Stepwise mutation of an antibody Fv against CciR

Target, CciR from Burkholderiaceae (possibly a single domain of the protein): MAYLISAQFHFELHRLALVPSRRAAHLLTPRQLECLTWVARGKTSAEIGEILGCSRYTVDYHIEEAMEALNIRSRTAAAVHATVQGIIKP

Starting Fv, with VH and VL each numbered sequentially: VH: QVQLQQPGAELVKPGASVKLSCKASGYTSDVDAMHWVKQRPGRGLEWIGRIDLDTGRPAYNEKFKSKATLTVDKPSSTAYMALSSLTSADSAVYYCARELFTKEGPPFYWGQGTTLTVSS VL: QAVVTQESALTTSPGETVTLTCRSSTGAVTESHYANWVQEKPDHLFTGLIGGTSYRVPGVPARFSGSLIGDKAALTITGGQTEDEAIYFCALQYGVRSVFGGGTKLTVL

The predicted pose of the binder on its target:
């Protein structure tokens, strides 16, 4: 049952063209993609800031802009969406 | 020093449109945003929207989505707010406020405001 | 549509500590709301004081501090001065959008 549901979900994603799109990549800046990649790896904004050499406020700004561009209200959901769509590779 | 230059006043007729400017100078930052704020006497401050000064991507207060259009001219570091279909309710002081994203935090710097008078 | 609420007026005296609060209609104010505090003095002079809950803008006197207290954002003025008589606005961020409170008129007698 779980395998069949997962396979059907993947098929619907491909059918709806929700897997990597050059349009989706164009919606996000390189820095936004970078921040979401680290979110997908389970890092906090403070940790991402240390990694990237910027403040946690800068990281949060990038993540919020990415969330707005993707029309997603949760940073975890945005990271998951970007991963499933192939926009980022954590 | 961060400075924001706004025209002091604009006088326009009802039904017209106006484009208010806000020129930013001082710091160069990889990421910053320009906010626009309306103030009428006795009505406090209303956030109109913000625009990312690098990408030009705006975000709006829903109340102002059909009234205001935010743009930026990156070479001149000038943000613009166009207001359409002006009525007396649009008479107000309009501020730009620049949010910088520094390593230490996100300081805000405010312009002196433009007084817009919509007069028949 | 969120409503941000502040005390309409507060009175203090020189040397006293006063705390202004900023409440969200949506629930507790958190670090994700990036509370901002701005001071309005006569002739529409606006000065940013605090960004991102607690970051003091360069040049702002150390007597101004920002924090979260209970379910609210707070601006604390430690050892208030007569020149601190002003209107203080907070703004809370909800995603990419911001909402201002109604402002607190602080009187220093």
């Amino acid at each position: 049952m779980a395998y069949l549901i997962s396979a059907q979900f993947h098929f619907e994603l491909h059918r709806l063209a929700l897997v990597p799109s050059r349009r989706a990549a164009h919606l996000l800046t390189p820095r936004q993609l970078e921040c979401l990649t680290w979110v997908a790896r389970g890092k906090t904004s403070a940790e991402i800031g240390e990694i990237l050499g910027c403040s946690r406020y800068t990281v949060d700004y990038h993540i919020e802009e990415a969330m707005e561009a993707l029309n997603i209200r949760s940073r975890t959901a945005a990271a998951v969406h970007a991963t499933v769509q192939g926009i980022i590779k954590p | 020093q961060v400075q924001l230059q706004q025209p002091g006043a604009e006088l326009v007729k009802p039904g017209a449109s106006v484009k208010l400017s806000c020129k930013a100078s001082g710091y160069t930052s990889d990421v910053d945003a320009m906010h626009w704020v309306k103030q009428r006497p006795g009505r406090g401050l209303e956030w109109i929207g913000r625009i990312d000064l690098d990408t030009g991507r705006p975000a709006y207060n829903e109340k102002f989505k059909s009234k205001a259009t935010l743009t930026v001219d990156k070479p001149s570091s000038t943000a613009y707010m166009a207001l359409s279909s002006l009525t007396s309710a649009d008479s107000a002081v309009y501020y730009c406020a620049r949010e910088l994203f520094t390593k230490e935090g996100p300081p805000f710097y405010w312009g002196q405001g433009t007084t817009l008078t919509v007069s028949s | 549509q969120a409503v941000v609420t502040q005390e309409s007026a507060l009175t203090t005296s020189p040397g006293e500590t006063v705390t202004l609060t900023c409440r969200s209609s949506t629930g507790a104010v958190t670090e994700s709301h990036y509370a901002n505090w701005v001071q309005e003095k006569p002739d529409h002079l606006f000065t940013g004081l605090i960004g991102g809950t607690s970051y003091r803008v360069p040049g702002v006197p150390a007597r101004f501090s920002g924090s979260l207290i209970g379910d609210k954002a707070a601006l604390t003025i430690t050892g208030g001065q007569t020149e601190d008589e002003a209107i203080y606005f907070c703004a809370l961020q909800y995603g990419v959008r911001s909402v201002f409170g109604g402002g607190t008129k602080l009187t220093v007698l």

All structures are computer models, and every effect on binding is a prediction drawn from scoring their interfaces, not a measurement.

Step 1. VH Asp52Leu reduces predicted binding relative to the starting design. In CDR-H2, the aspartate lies against target Tyr61 and hydrogen bonds to it, although it also sits near the like charge of target Glu65. Leucine removes that charge but cannot form the hydrogen bond, and the variant is not placed reliably on the target. The polar contact appears to be worth more than relief from the repulsion, and the starting design remains the current lead.

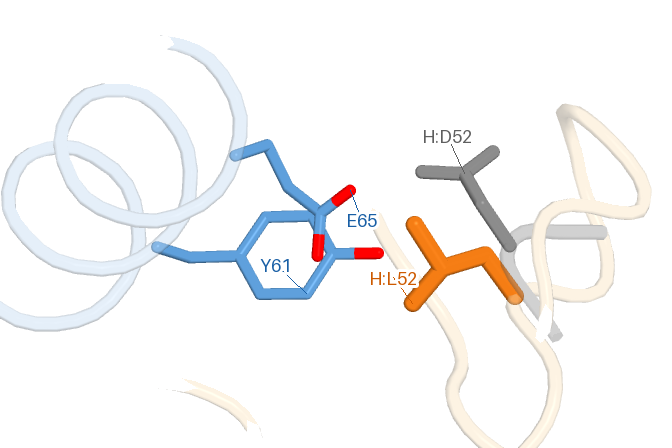
VH Asp52Leu beside target Tyr61 and Glu65, with the old side chain in gray, the new one in orange and target residues in blue. Here and below, any dashes link polar atoms that lie close in one sampled model; the description keeps to bonds found in a majority of the models.

Step 2. VH Arg57Glu scores far below the current lead. This CDR-H2 arginine reaches along target Glu68 and Ala69 and hydrogen bonds to the Glu68 backbone. With glutamate, no dependable binding mode emerges. The mutation removes a long hydrogen bond donor and brings negative charge to an acidic surface, either of which could account for the loss. Arg57 stays.

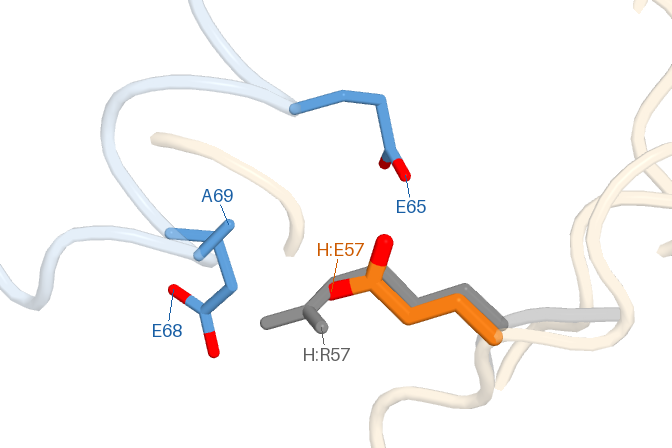
VH Arg57Glu, overlaid on the earlier design's pose, with target Glu65, Glu68 and Ala69.

Step 3. VL Tyr55Phe leaves predicted binding essentially unchanged. Neither ring makes a persistent target contact from this CDR-L2 position, so the hydroxyl seems to contribute little. Elsewhere, VH Arg57 loses touch with target Ala69. The mutation is not carried forward.

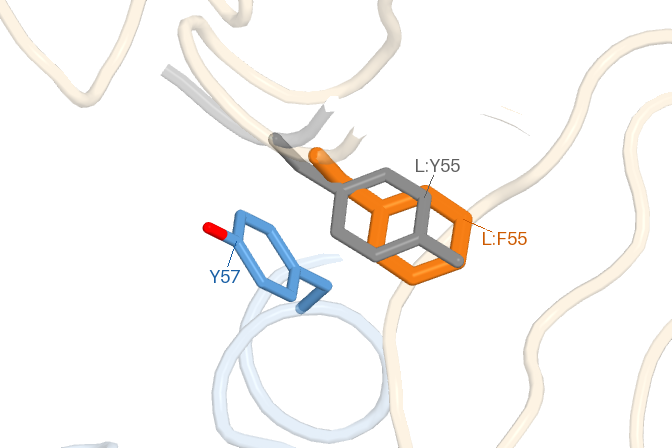
VL Tyr55Phe, shown with target Tyr57.

Step 4. With VH Phe101Val, the modelled interface improves. The CDR-H3 phenylalanine rests against target Tyr57, Thr58 and Tyr61, whereas valine keeps Tyr57 and Thr58 and gives up Tyr61. VH Val31 now also reaches target Thr58, and VH Arg57 leaves target Ala69 and gains a hydrogen bond to the backbone of target Leu27. A smaller hydrophobic side chain may let the neighboring loops settle more closely around the target helix. This variant becomes the current lead.

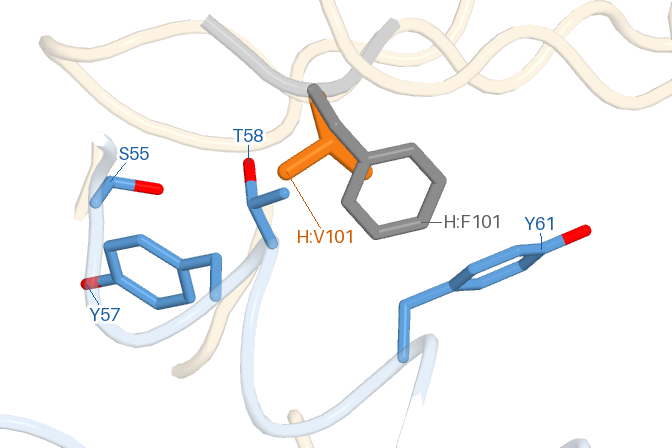
VH Phe101Val among target Ser55, Tyr57, Thr58 and Tyr61.

Step 5. VL Val96Pro is expected to be a much weaker binder than the current lead. The CDR-L3 valine nestles against target Glu64 and Glu68, and the proline variant has no well-defined position on the target. Proline restricts the backbone and lacks an amide hydrogen, so it may distort the loop. Val96 is retained.

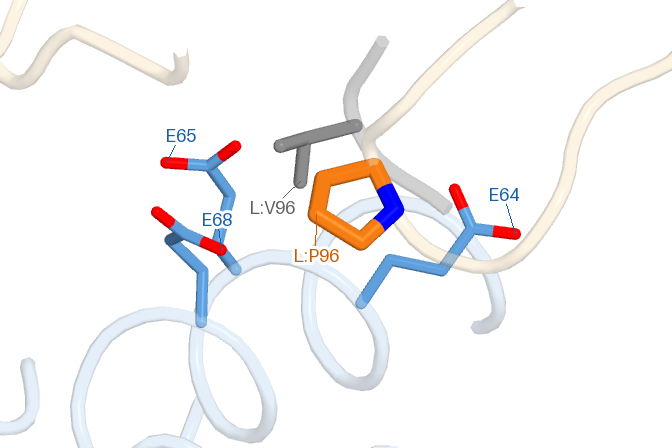
VL Val96Pro near target Glu64, Glu65 and Glu68.

Step 6. VH Arg57His sharply reduces predicted binding. In the current lead, the arginine hydrogen bonds to the backbone of target Leu27, while histidine only grazes target Glu65. Since histidine is shorter and largely neutral, this result and step 2 together suggest that the position needs the reach of arginine, its positive charge, or both. The mutation is discarded.

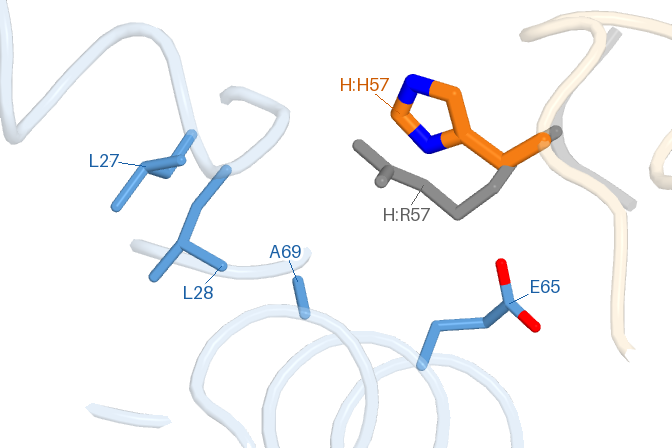
VH Arg57His with target Leu27, Leu28, Glu65 and Ala69.

Step 7. For VL Val96Lys, the modelled interface deteriorates greatly. Lysine might seem a natural partner for target Glu64 and Glu68, which the valine touches, yet the variant cannot be positioned with confidence. The contacts do not explain why, but a positive charge here is evidently not sufficient in this background. The current lead stands.

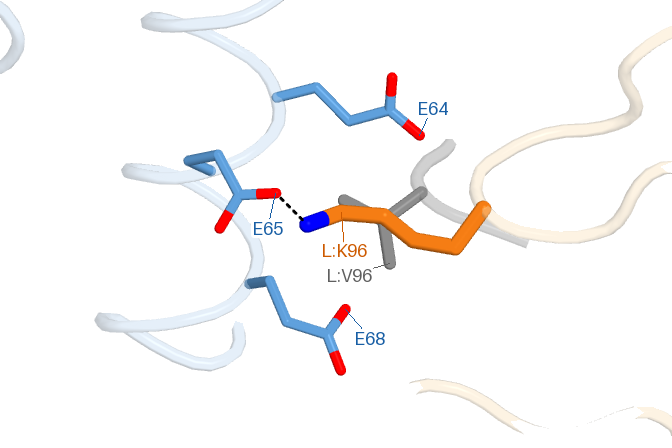
VL Val96Lys near target Glu64, Glu65 and Glu68.

Step 8. VL Tyr34Gly scores below the current lead. This CDR-L1 tyrosine lies against target Tyr57 and Asp60 and hydrogen bonds to Asp60. Glycine makes no lasting contact, and VH Val31 also loses target Thr58. Tyrosine probably suits the site because it offers both a ring for the aromatic neighbor and a hydroxyl for the carboxylate. It is kept.

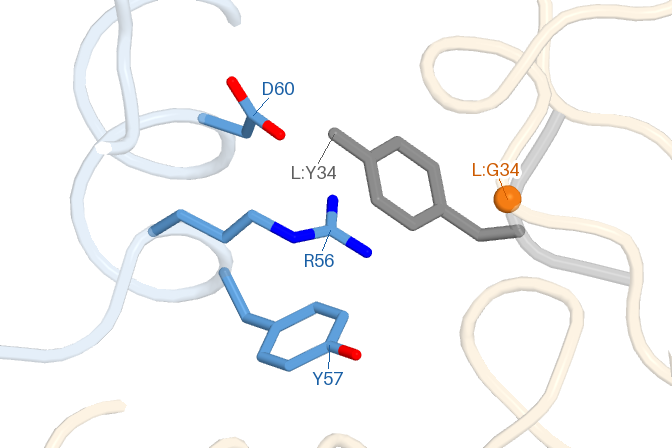
VL Tyr34Gly with target Arg56, Tyr57 and Asp60.

Step 9. VH Ala33Leu + VH Lys103Met + VL Gly95Arg + VL Val96Arg improves predicted binding. In CDR-H1, Leu33 sits firmly against target Tyr61, which alanine only brushed. In CDR-H3, Met103 covers target Cys54 and Ser55, where lysine had only a glancing contact with Ser55. In CDR-L3, Arg95 hydrogen bonds to the backbone of target Arg73, replacing glycine's marginal contact with target Glu64. Arg96 still lies along target Glu68 and adds salt bridges to Glu65 and Glu68.

Nearby, VL Arg97 loses its salt bridge to target Glu68, and VH Arg57 exchanges its bond to target Leu27 for a salt bridge to Glu65. Fuller hydrophobic contact and better charge pairing are both plausible contributions, but no single mutation can be credited. The contrast with lysine in step 7 could reflect either arginine's broader hydrogen bonding group or the accompanying changes. All four mutations enter the current lead.

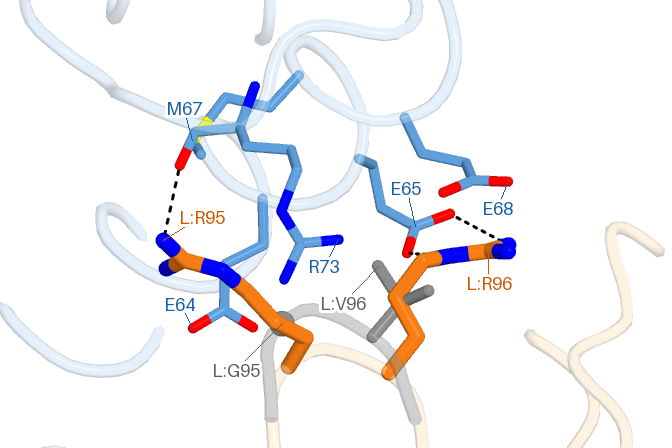
VL Val96Arg and VL Gly95Arg with target Glu64, Glu65, Met67, Glu68 and Arg73.

Step 10. VH Asp52Gly is expected to be a weaker binder than the current lead. The aspartate's hydrogen bond to target Tyr61 disappears, and glycine offers no stable contact in its place. Both leucine and glycine lower the score at this position, which points to the missing polar group more than to side chain size. Asp52 remains.

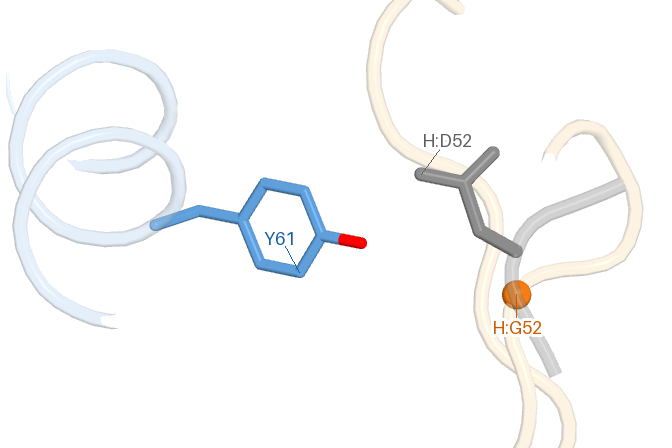
VH Asp52Gly beside target Tyr61.

Step 11. VH Leu33Phe scores far below the current lead. Phenylalanine keeps leucine's contact with target Tyr61 and extends to target Glu65, while VH Glu99 gains contact and a hydrogen bond with Tyr61. However, VH Asp52 loses its own hydrogen bond to Tyr61 and ends up near the like charge of Glu65. The larger ring seems to upset the arrangement around Tyr61, so that the added contacts do not compensate. Leu33 is retained.

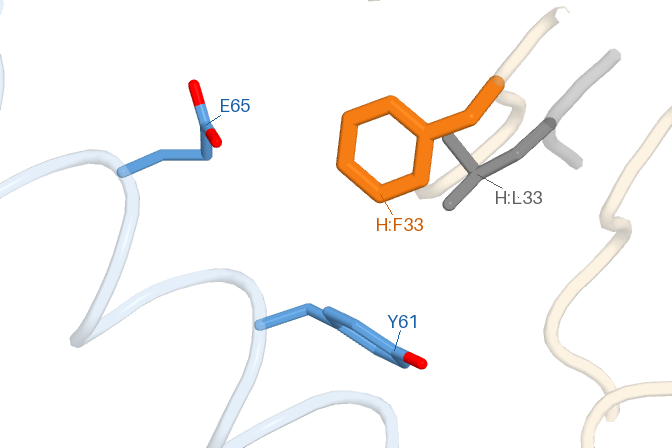
VH Leu33Phe with target Tyr61 and Glu65.

Step 12. VH Pro107Val improves predicted binding. Neither residue makes a sustained target contact from this CDR-H3 position, so the effect appears indirect. VH Asp30 gains a salt bridge to target Arg31 and a hydrogen bond to target His62, and VH Glu99 gains a hydrogen bond to target Tyr57. In exchange, VH Val101 leaves target Thr58 and the backbone of VH Thr102 releases target Ser55. Removing the proline may allow the loop, and with it the Fv, to sit differently. The variant becomes the current lead.

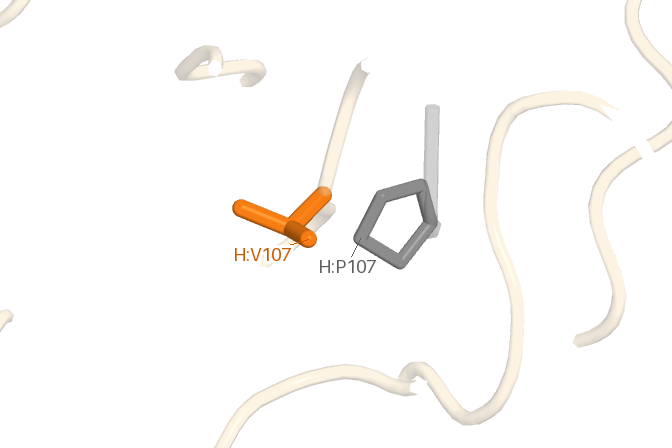
VH Pro107Val, with no target residue near enough to be drawn.

Step 13. With VL Gln93Phe, the modelled interface deteriorates. The CDR-L3 glutamine only skims target Tyr57, and phenylalanine makes no consistent target contact. VH Glu99 loses its contact and hydrogen bond with Tyr57, and VH Arg50 no longer rests against target Tyr61, although VH Thr102 and Met103 regain target Ser55. The bulky ring may displace neighbors that hold the target tyrosines. The mutation is dropped.

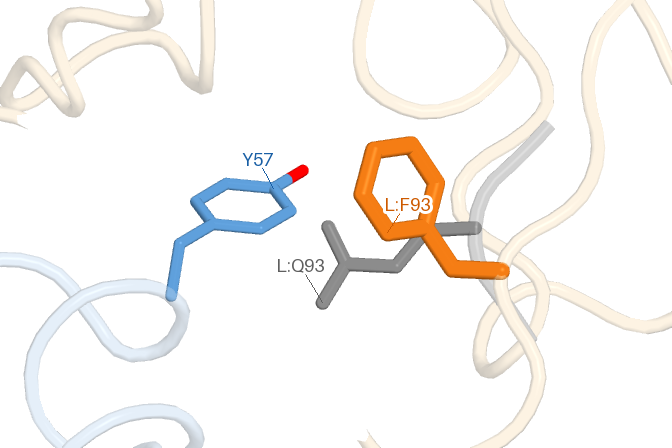
VL Gln93Phe near target Tyr57.

Step 14. VH Met103Asn scores about level with the current lead. Methionine here lies against the target loop at Gly53 and Cys54, whereas the shorter, polar asparagine makes only faint contact with Gly53, Cys54 and Ser55. Close contact with this loop therefore seems to matter little. Met103 stays.

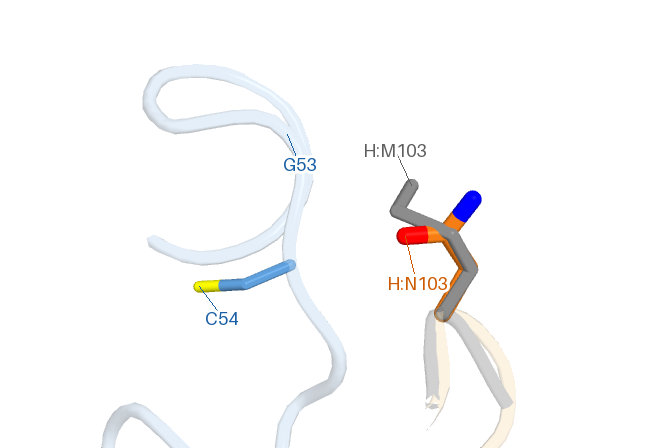
VH Met103Asn with target Gly53 and Cys54.

Step 15. VH Val31Leu + VH Leu33Pro + VH Met103Lys + VL Tyr34Ser greatly reduces predicted binding. In the current lead, VH Val31 meets target Thr58 and Tyr61, VH Leu33 meets Tyr61, and VH Met103 meets Gly53 and Cys54. VL Tyr34 lies against target Tyr57 and hydrogen bonds to Asp60. The variant yields no trustworthy complex, and the loss cannot be assigned to one mutation. Removal of the tyrosine, already costly in step 8, and a proline within CDR-H1 are plausible contributors. None of the mutations is kept.

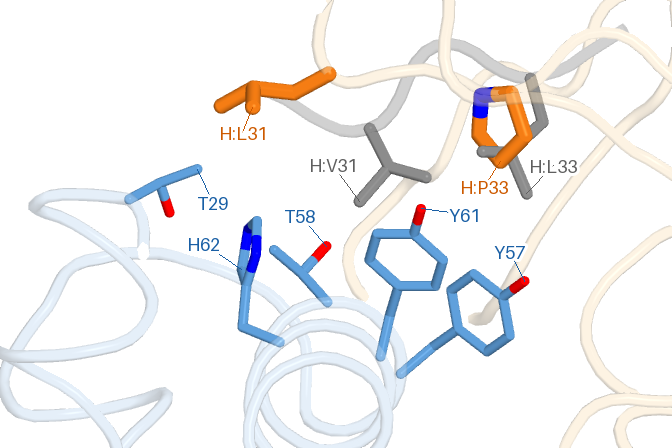
VH Val31Leu and VH Leu33Pro, overlaid on the earlier design's pose, with target Thr29, Tyr57, Thr58, Tyr61 and His62.

Step 16. VL Arg96Leu scores below the current lead. Leucine touches target Tyr61, Glu64, Glu65 and Glu68, but cannot reproduce arginine's salt bridges to Glu65 and Glu68. VH Asp30 also loses its interactions with target Arg31, Thr58 and His62. New hydrogen bonds from VH Arg50 to target Tyr61 and from the VH Thr102 backbone to target Ser55 do not make up the difference, nor does contact between VL Tyr34 and target Asp60. In this background, charge pairing appears more useful than hydrophobic coverage, and Arg96 is retained.

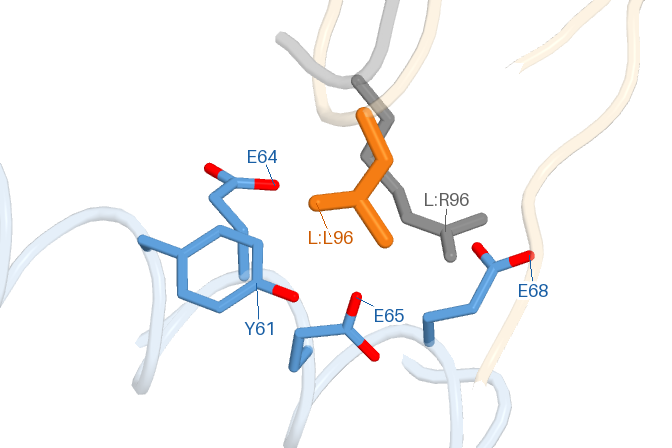
VL Arg96Leu with target Tyr61, Glu64, Glu65 and Glu68.

The best design overall is that of step 12, which scores far above the start and has a confidently modelled interface. It carries VH Ala33Leu + Phe101Val + Lys103Met + Pro107Val and VL Gly95Arg + Val96Arg.

Final Fv: VH: QVQLQQPGAELVKPGASVKLSCKASGYTSDVDLMHWVKQRPGRGLEWIGRIDLDTGRPAYNEKFKSKATLTVDKPSSTAYMALSSLTSADSAVYYCARELVTMEGPVFYWGQGTTLTVSS VL: QAVVTQESALTTSPGETVTLTCRSSTGAVTESHYANWVQEKPDHLFTGLIGGTSYRVPGVPARFSGSLIGDKAALTITGGQTEDEAIYFCALQYRRRSVFGGGTKLTVL

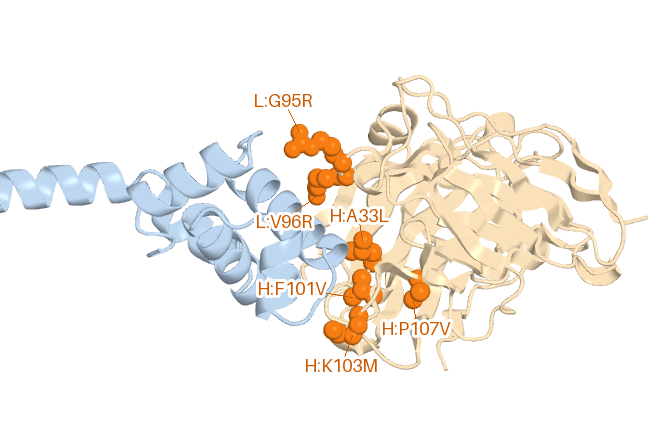
The final complex, with the target in pale blue, the Fv in pale orange and side chains that differ from the start as orange spheres.

The predictions favor a binder that surrounds the helical target residues Tyr57 and Tyr61 with moderately sized hydrophobic side chains and hydrogen bonding partners. Tyr61 is held by VH Val31, Leu33 and Arg50, with a hydrogen bond from VH Asp52. Tyr57 is held by VH Val101, VH Pro106 and VL Tyr34, with a hydrogen bond from VH Glu99. VL Tyr34 also supplies a hydroxyl for target Asp60.

At the adjacent acidic patch, the models favor arginine: VL Arg95 pairs with target Glu64, VL Arg96 with Glu65 and Glu68, and VH Arg50 with Glu65. VH position 57 also prefers arginine, although its partners vary and it finishes against target Ala69. Acidic VH Asp30 complements target Arg31 and His62. Away from direct contact, valine is favored over proline at VH 107, while VH 103 and VL 55 tolerate the single substitutions tried.

The predictions disfavor phenylalanine at VH 33, VH 101 and VL 93, removal of the polar group at VH 52 or the tyrosine at VL 34, and glutamate or histidine at VH 57. At VL 96, they argue against proline and leucine, and against assuming that lysine can do the work of arginine.